# Fitting an antibody to an acidic patch on an SRPBCC family protein

Carboxylates are awkward to bury. They hold water tightly, and a partner that displaces it must offer hydrogen bonds or positive charge in return. That is the problem at this site on an SRPBCC family protein, where glutamates and aspartates lie among hydrophobic side chains on helices and neighbouring loops. The binder is an antibody Fv.

Target sequence: MPRVERKIEIDAARGNVFEILDDTHMGPKWNLAATEVNEISEGKFAVKSTVGDFTTIRTETIENEKISLKIEGGIFTSMGYILTPKGDKVEATIWGEFDDEKNEKLLLKAGEILLESLKRYAEFLEVGGNPEDFNKKQITVAP

Starting design: VH: EVQLLESGGDLIQPGGSLRLSCAASGVNVGDITLSWVRQAPGKGLEWVSIIDYEGNIYYADSVKGRFTISRDNSKNTLYLQMHSLRAEDTAVYYCARYKRLSGFDVWGKGTTVTVSS VL: DIVMTQSPSFLSASVGDRVTITCRASQGIGARLAWYQQKPGKAPKLLIQAASLLQSGVPSRFSGSGSGTEFTLTISSLQPEDFATYYCQQNKAYPLTFGQGTKVEIK

Folding the sequences together gives this model.
Amino acid sequence: MPRVERKIEIDAARGNVFEILDDTHMGPKWNLAATEVNEISEGKFAVKSTVGDFTTIRTETIENEKISLKIEGGIFTSMGYILTPKGDKVEATIWGEFDDEKNEKLLLKAGEILLESLKRYAEFLEVGGNPEDFNKKQITVAP
Amino acid sequence: EVQLLESGGDLIQPGGSLRLSCAASGVNVGDITLSWVRQAPGKGLEWVSIIDYEGNIYYADSVKGRFTISRDNSKNTLYLQMHSLRAEDTAVYYCARYKRLSGFDVWGKGTTVTVSS
Amino acid sequence: DIVMTQSPSFLSASVGDRVTITCRASQGIGARLAWYQQKPGKAPKLLIQAASLLQSGVPSRFSGSGSGTEFTLTISSLQPEDFATYYCQQNKAYPLTFGQGTKVEIK
């Protein structure tokens, strides 16, 4: 099964980055790849995104380390996040699995956009930024 | 769903010792940050001690040297060993999960410690 | 230690009133402030994280604001079930500290 993977280093505590990813409801606040997220049932969310509409189903959670999701209705079948300590920083990995190889470049770009969004938000919060002041489409100055 | 259940509260004389337990379910205690928070009768909330997901331990000054926080991953349980108990330690003791960006997002029901002659 | 001071300590209001509770930190904490609700005989419940972000399942009549040293919790239209004591708590530095609480009574 085809698979894509992207990584980014984030200057924030691993637990803080995990908190951001674990709060699926707040994804549209920070994630340029997500425009709407609505809970269908516990652990199941309808997502509108830059790669189309789909449903996420939480399949695995390892606190502060890992989140895995099954995907229904989109151009990919599963995705997840892995957080790896890197000295005083954390490496965030996003991966995605899909059937049709023609979607590889689109999914790589969406993953890159997500990780850059995550980095901006996590580092903004790390220095005491107020979430109400964060604009995901522009560089946001921390207070 | 993460759930926390405290036990071990009792009536004890000043100078006595007591161990509180907090049984966790839905998560491994070694993967999360857990804390003891207490509330004296008719008073506000007071943080007591914390052990984070990396194993770092912190205490409030009022209990330092008398209380020891620990966890046993095989029993999925957090402990608070209390020694040299004083009347001012009388409180409901809560076990709570702590997240640095959020605060205390999961709480047990509490267990009552009464220190009285 | 970062001292958290709530105002007022007690508040009596009618159903439908707008209620505002203030929390002041003795030094800057950015937005690292949580609000809790505690009903008699129950454990506290987290309402708001990061000064302004509502927890899942918290009614939209609750809101939080502030940054630095001054923060507010607002209930836009007080309901009978909002009878409780409210606490702020800083999560910037150990020791973690709470405000003294604000008891809200419904007239």

All structures and binding effects described here come from computation, not from experiment. Numbering is sequential along each chain and follows no antibody scheme. Binder residues carry the prefix VH or VL, and residues without a prefix belong to the target. Each design makes one or two swaps in the best design so far, called the incumbent, and is compared with it.

## CDR-H1 and CDR-L1

We begin with VH V27K, in CDR-H1. Of the two, the starting design and this variant, the better predicted binder is the starting design, by far. The valine only grazes target E63. A lysine might seem a natural partner for that glutamate, but the variant cannot be placed reliably on the target, so no contacts explain the loss. The valine may help shape its loop, and it stays.

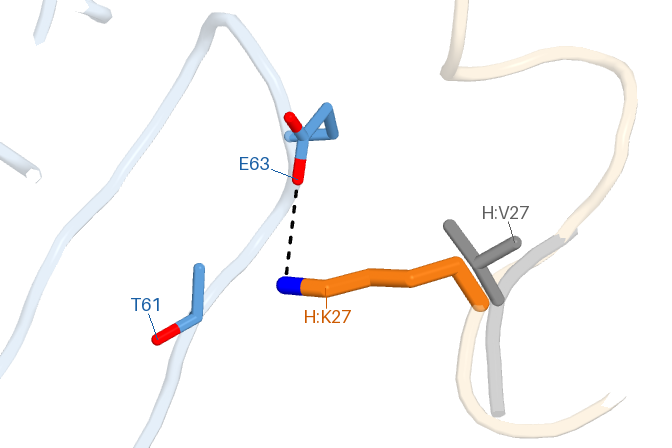
VH V27K near target T61 and E63, with the old side chain in gray, the new one in orange and target residues in blue. Throughout, dashed lines are the polar contacts of just the one model drawn; a bond that most other predictions lack is treated as absent in the text.

Next comes VL G30N, in CDR-L1. Due to this swap, the predicted interaction is reinforced. The glycine hardly reaches target G128, whereas the asparagine rests against it. A target glycine leaves its backbone exposed, and a modest side chain probably fills the space beside it. Although VH L101 loses contact with L125, this design becomes the incumbent.

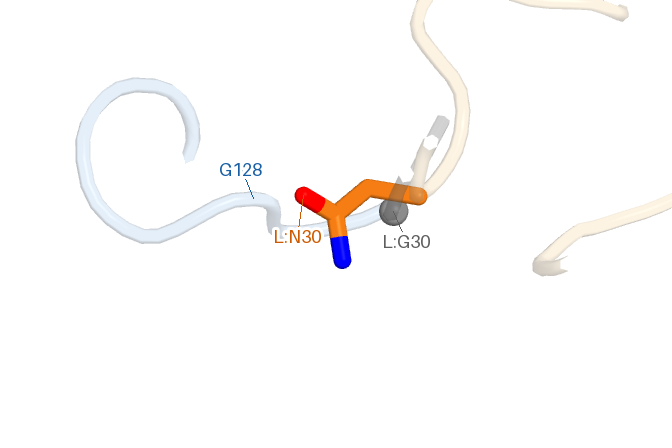
VL G30N beside target G128.

One position along is VL A31E. Against the target, this variant is predicted to perform far worse than the incumbent. The alanine sits against target N130, and with glutamate there is no dependable model of the complex. The longer side chain may be crowded, and its charge may suit the nearby E132 and D133 poorly. The swap is dropped.

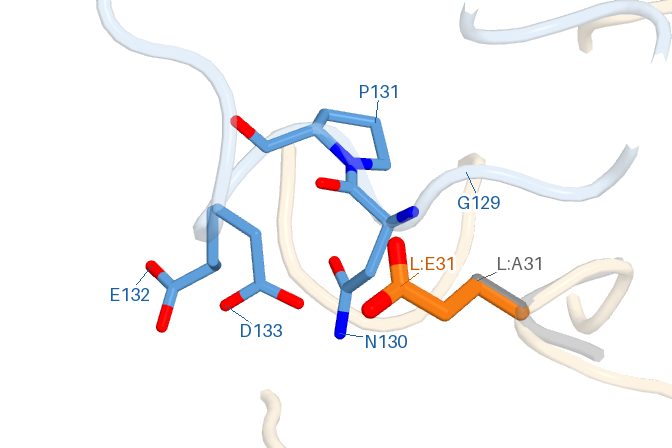
VL A31E, laid onto the earlier pose, with the target loop from G129 to D133.

## CDR-H2, CDR-L1 and CDR-H3

The next design carries VH Y53I, in CDR-H2. Our model suggests that it severely hinders recognition of the target. The tyrosine lies against target R14, G15 and N64 and hydrogen bonds to the G15 backbone. Isoleucine has neither a broad ring nor a hydroxyl, which plausibly explains why the variant finds no convincing position. Tyrosine is retained.

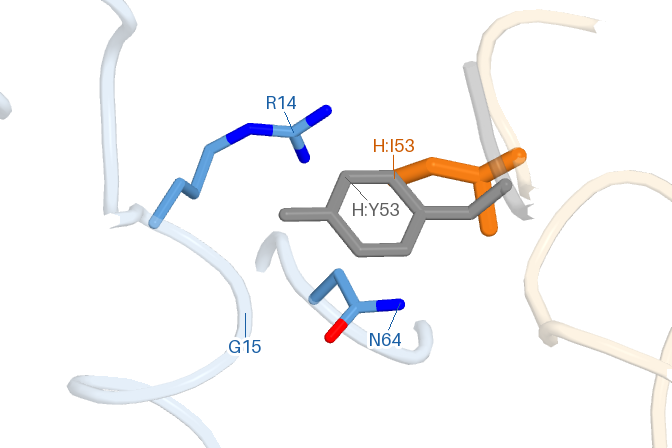
VH Y53I, laid onto the earlier pose, near target R14, G15 and N64.

Back in CDR-L1, we turn to VL A31M. Between this variant and the incumbent, the incumbent is expected to be much the better binder. The methyl group that meets N130 gives way to a long, flexible side chain, and the predicted placement becomes unreliable. Methionine is uncharged, so repulsion cannot be the whole story at this position, and room is probably limited.

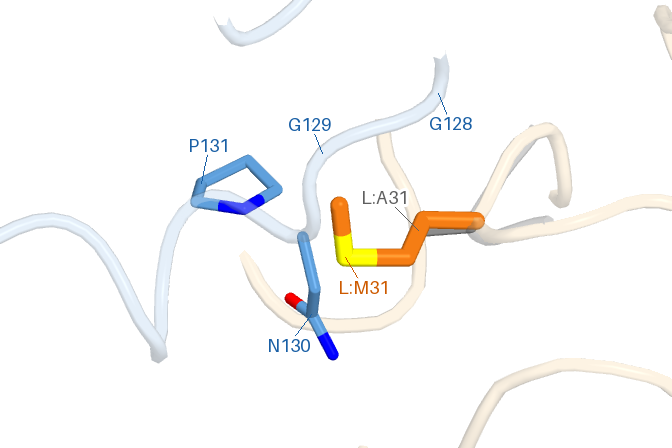
VL A31M, laid onto the earlier pose, with target G128, G129, N130 and P131.

VH K99N+R100K changes neighbouring residues in CDR-H3. With this pair, the modelled interaction is badly undermined. In the incumbent, VH K99 lies along target E19 and forms a salt bridge with D22, while VH R100 hydrogen bonds to E19 through its backbone. The variant yields no trustworthy complex and is set aside. Losing the salt bridge is a reasonable suspect, but the effects of the swaps cannot be separated.

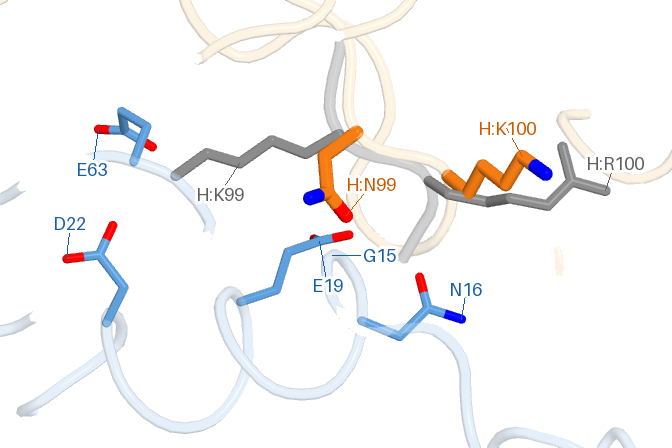
VH K99N+R100K, laid onto the earlier pose, near target N16, E19, D22 and E63.

Now consider VL A31S. This variant is predicted to perform far worse against the target than the incumbent does. Serine does not maintain the alanine's contact with N130. Elsewhere, VH L101 loses I20, and VL R32 loses a hydrogen bond to the L125 backbone. Even an added hydroxyl is costly here. Together with glutamate and methionine, this suggests a snug spot suited to a small, nonpolar side chain, and alanine stays.

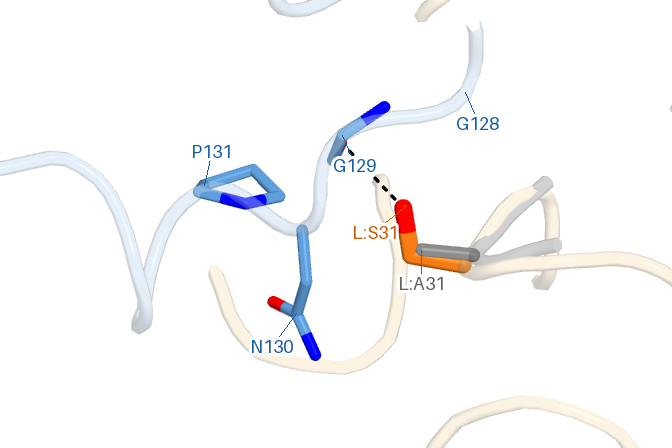
VL A31S beside the target loop from G128 to P131.

The following design combines VH Y53Q+L101H. Our model suggests that the pair greatly hinders recognition. Besides removing the tyrosine ring, it replaces a CDR-H3 leucine that nestles against target N16, E19 and I20 and bonds to E19 through its backbone. Both replacements are more polar, and no credible arrangement on the target emerges. Either could be responsible, and neither is kept.

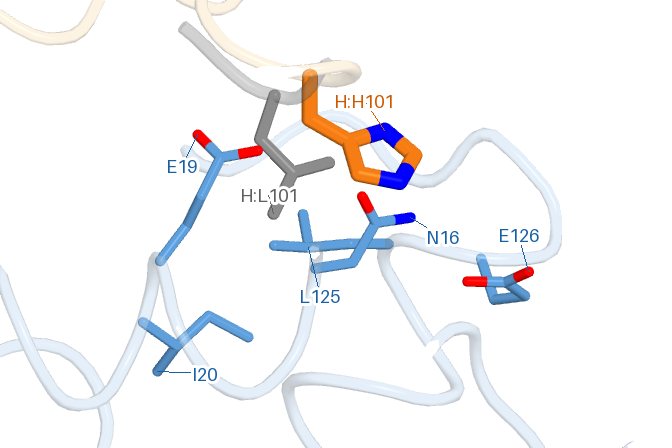
VH L101H from the Y53Q+L101H design, laid onto the earlier pose, near target N16, E19, I20 and L125.

## The heavy chain around target E19 and E63

VH K99R exchanges one positive residue for another. Of the two, the incumbent and this variant, the better predicted binder is the variant, by a wide margin. Arginine preserves the lysine's contact with E19 and its salt bridge to D22, and it also pairs with target E63. Its broad guanidinium group donates hydrogen bonds in several directions, which probably lets it span carboxylates that lysine cannot reach together. VH V27 loses its contact with E63, but the design becomes the incumbent.

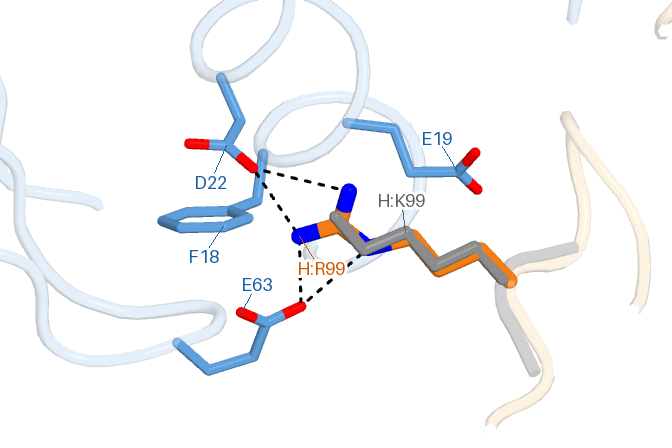
VH K99R among target F18, E19, D22 and E63.

Next door is VH R100Q. Under this swap, the predicted interaction is essentially undisturbed. The backbone hydrogen bond to E19 survives, and the glutamine touches and hydrogen bonds to target N16, while VL R32 loses its bond to the E126 backbone. These changes may offset each other. The arginine has no salt bridge to lose, so its charge appears dispensable. With no clear gain, the incumbent stands.

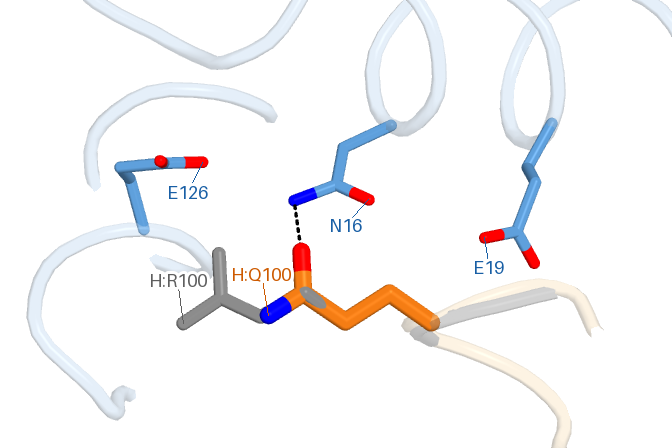
VH R100Q near target N16, E19 and E126.

VH I32L+VL K92N alters CDR-H1 and CDR-L3 together. Against the target, this variant is expected to perform better than the incumbent. Leucine rests against E63 just as isoleucine does, and neither lysine nor asparagine at VL 92 makes a lasting contact with the target. The contacts therefore do not explain the gain, and neither swap can be given the credit. Both pass into the new incumbent.

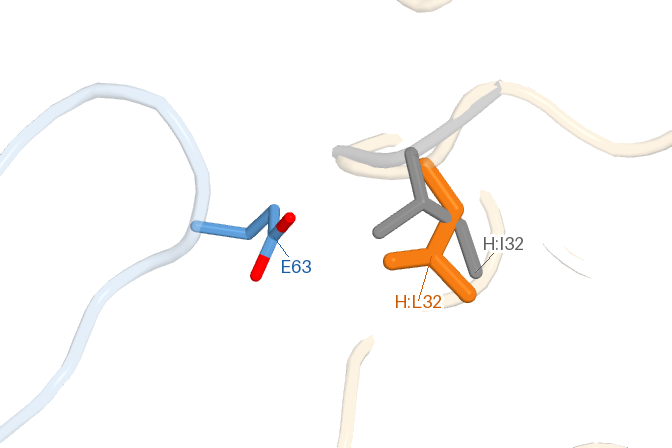
VH I32L from the VH I32L+VL K92N design, beside target E63.

The next swap is VH S102T, in CDR-H3. Our model suggests that it has little effect on recognition. Serine and threonine both hydrogen bond to target E19 through backbone and side chain. The hydroxyl is conserved, and the extra methyl seems to be tolerated without adding anything. Serine remains.

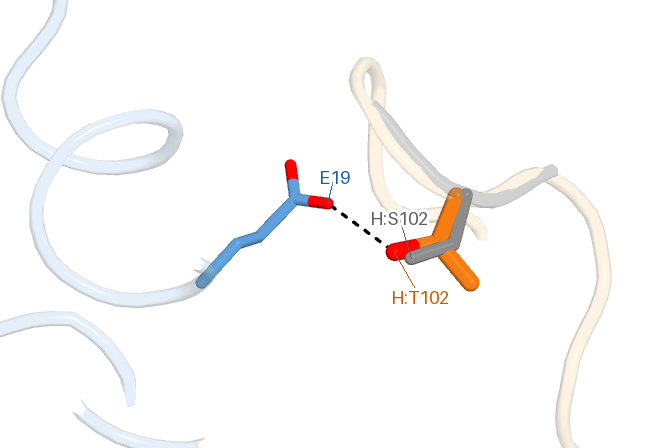
VH S102T beside target E19.

## Across the heavy-chain loops

Here the design is VH Y53N+R100I. Of this variant and the incumbent, the incumbent is predicted to bind far better. Asparagine only brushes N64, giving up the tyrosine's hold on R14 and G15. Isoleucine merely skims N16 and E19, without the backbone hydrogen bond, and VH R97 loses its salt bridge to E63. New contacts appear, from VH D31 to E63 and from the backbones of VL L54 and VL S56 to H25. They suggest that the Fv has shifted without making up its losses, and the pair is discarded.

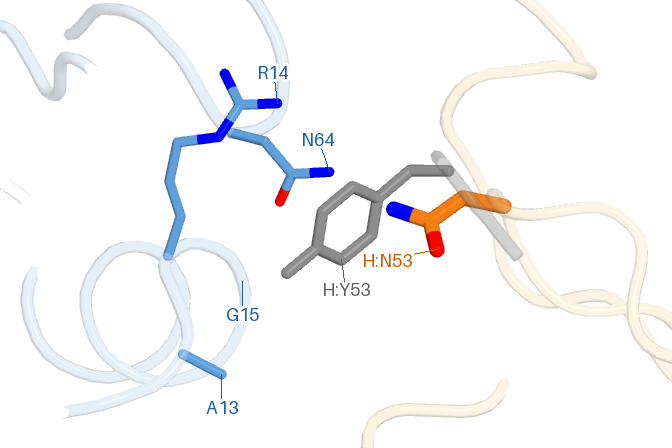
VH Y53N from the Y53N+R100I design, near target A13, R14, G15 and N64.

Another pairing is VH Y53F+L101R. Due to these swaps, the computed interaction is strongly undermined. Phenylalanine still meets G15 and N64 but loses R14 and the hydrogen bond to G15. Arginine retains the leucine's backbone bond to E19 and its contacts with E19 and L125, but loses N16 and I20.

The light chain shifts too: VL Q49, VL L54 and VL S56 gain hydrogen bonds to D23, H25 and E39 respectively, while VL R32 releases the L125 backbone. The missing hydroxyl, a charge beside hydrophobic residues, or both may be to blame. The incumbent is unchanged.

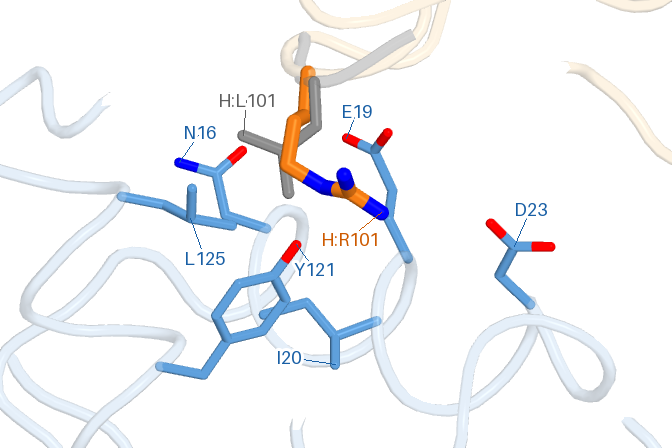
VH L101R from the Y53F+L101R design, near target N16, E19, I20, D23, Y121 and L125.

In CDR-H1, we try VH D31Y. Against the target, this variant is predicted to perform on par with the incumbent. The backbone hydrogen bond to N64 persists, and the ring adds contacts with target I62, E63 and E65. The cost of covering acidic side chains may cancel the benefit of the added surface. The swap is not carried forward.

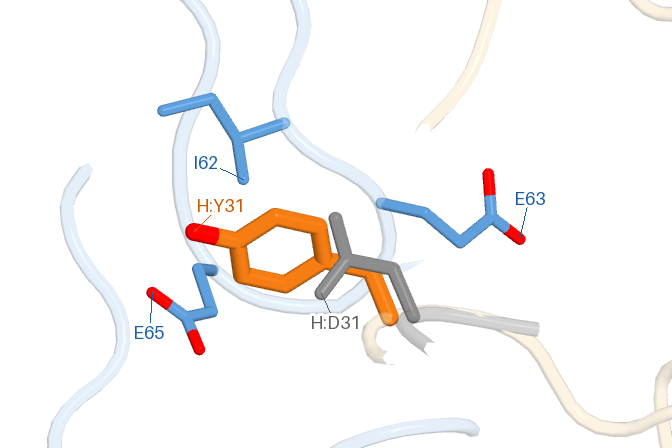
VH D31Y beside target I62, E63 and E65.

## The whole interface

The best design overall carries VH I32L+K99R and VL G30N+K92N, and it is predicted to bind far better than the starting design, with a confidently modelled interface.

Final design: VH: EVQLLESGGDLIQPGGSLRLSCAASGVNVGDLTLSWVRQAPGKGLEWVSIIDYEGNIYYADSVKGRFTISRDNSKNTLYLQMHSLRAEDTAVYYCARYRRLSGFDVWGKGTTVTVSS VL: DIVMTQSPSFLSASVGDRVTITCRASQGINARLAWYQQKPGKAPKLLIQAASLLQSGVPSRFSGSGSGTEFTLTISSLQPEDFATYYCQQNNAYPLTFGQGTKVEIK

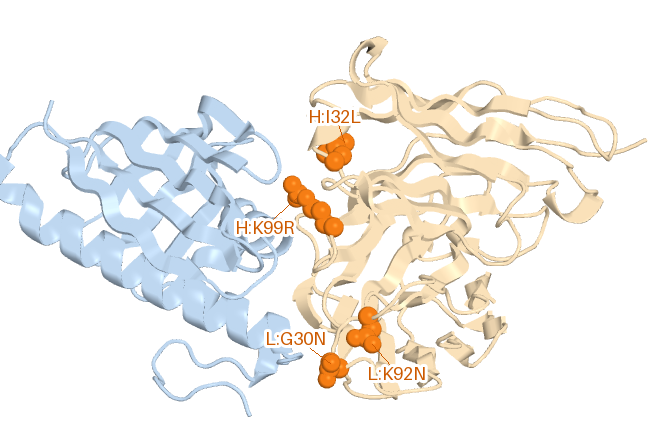
The final complex, with the target in pale blue, the binder in pale orange and side chains that differ from the start as orange spheres.

## What this target wants

The predictions favor positive charge placed where it can pair with carboxylates. Arginine at VH 99 spans target D22 and E63, and VH R97 also pairs with E63. The backbone of VH 100 to 102 holds E19, helped by a serine or threonine hydroxyl at VH 102. Leucine at VH 101 covers I20 and L125 and seems worth keeping, although it is only ever replaced alongside another swap.

Around this core, the predictions favor tyrosine at VH 53, for its ring and its hydrogen bond to G15. In CDR-L1 they favor asparagine over glycine at VL 30 and alanine at VL 31, with VL R32 bonding to the backbone of L125 and E126. Leucine at VH 32 and asparagine at VL 92 are supported only as a pair. There is some freedom at VH 31, which accepts tyrosine, and VH 100, which accepts glutamine.

The predictions argue against larger or more polar residues at VL 31, against replacing VH Y53, and against adding positive charge, as at VH 27, merely because an acid is nearby.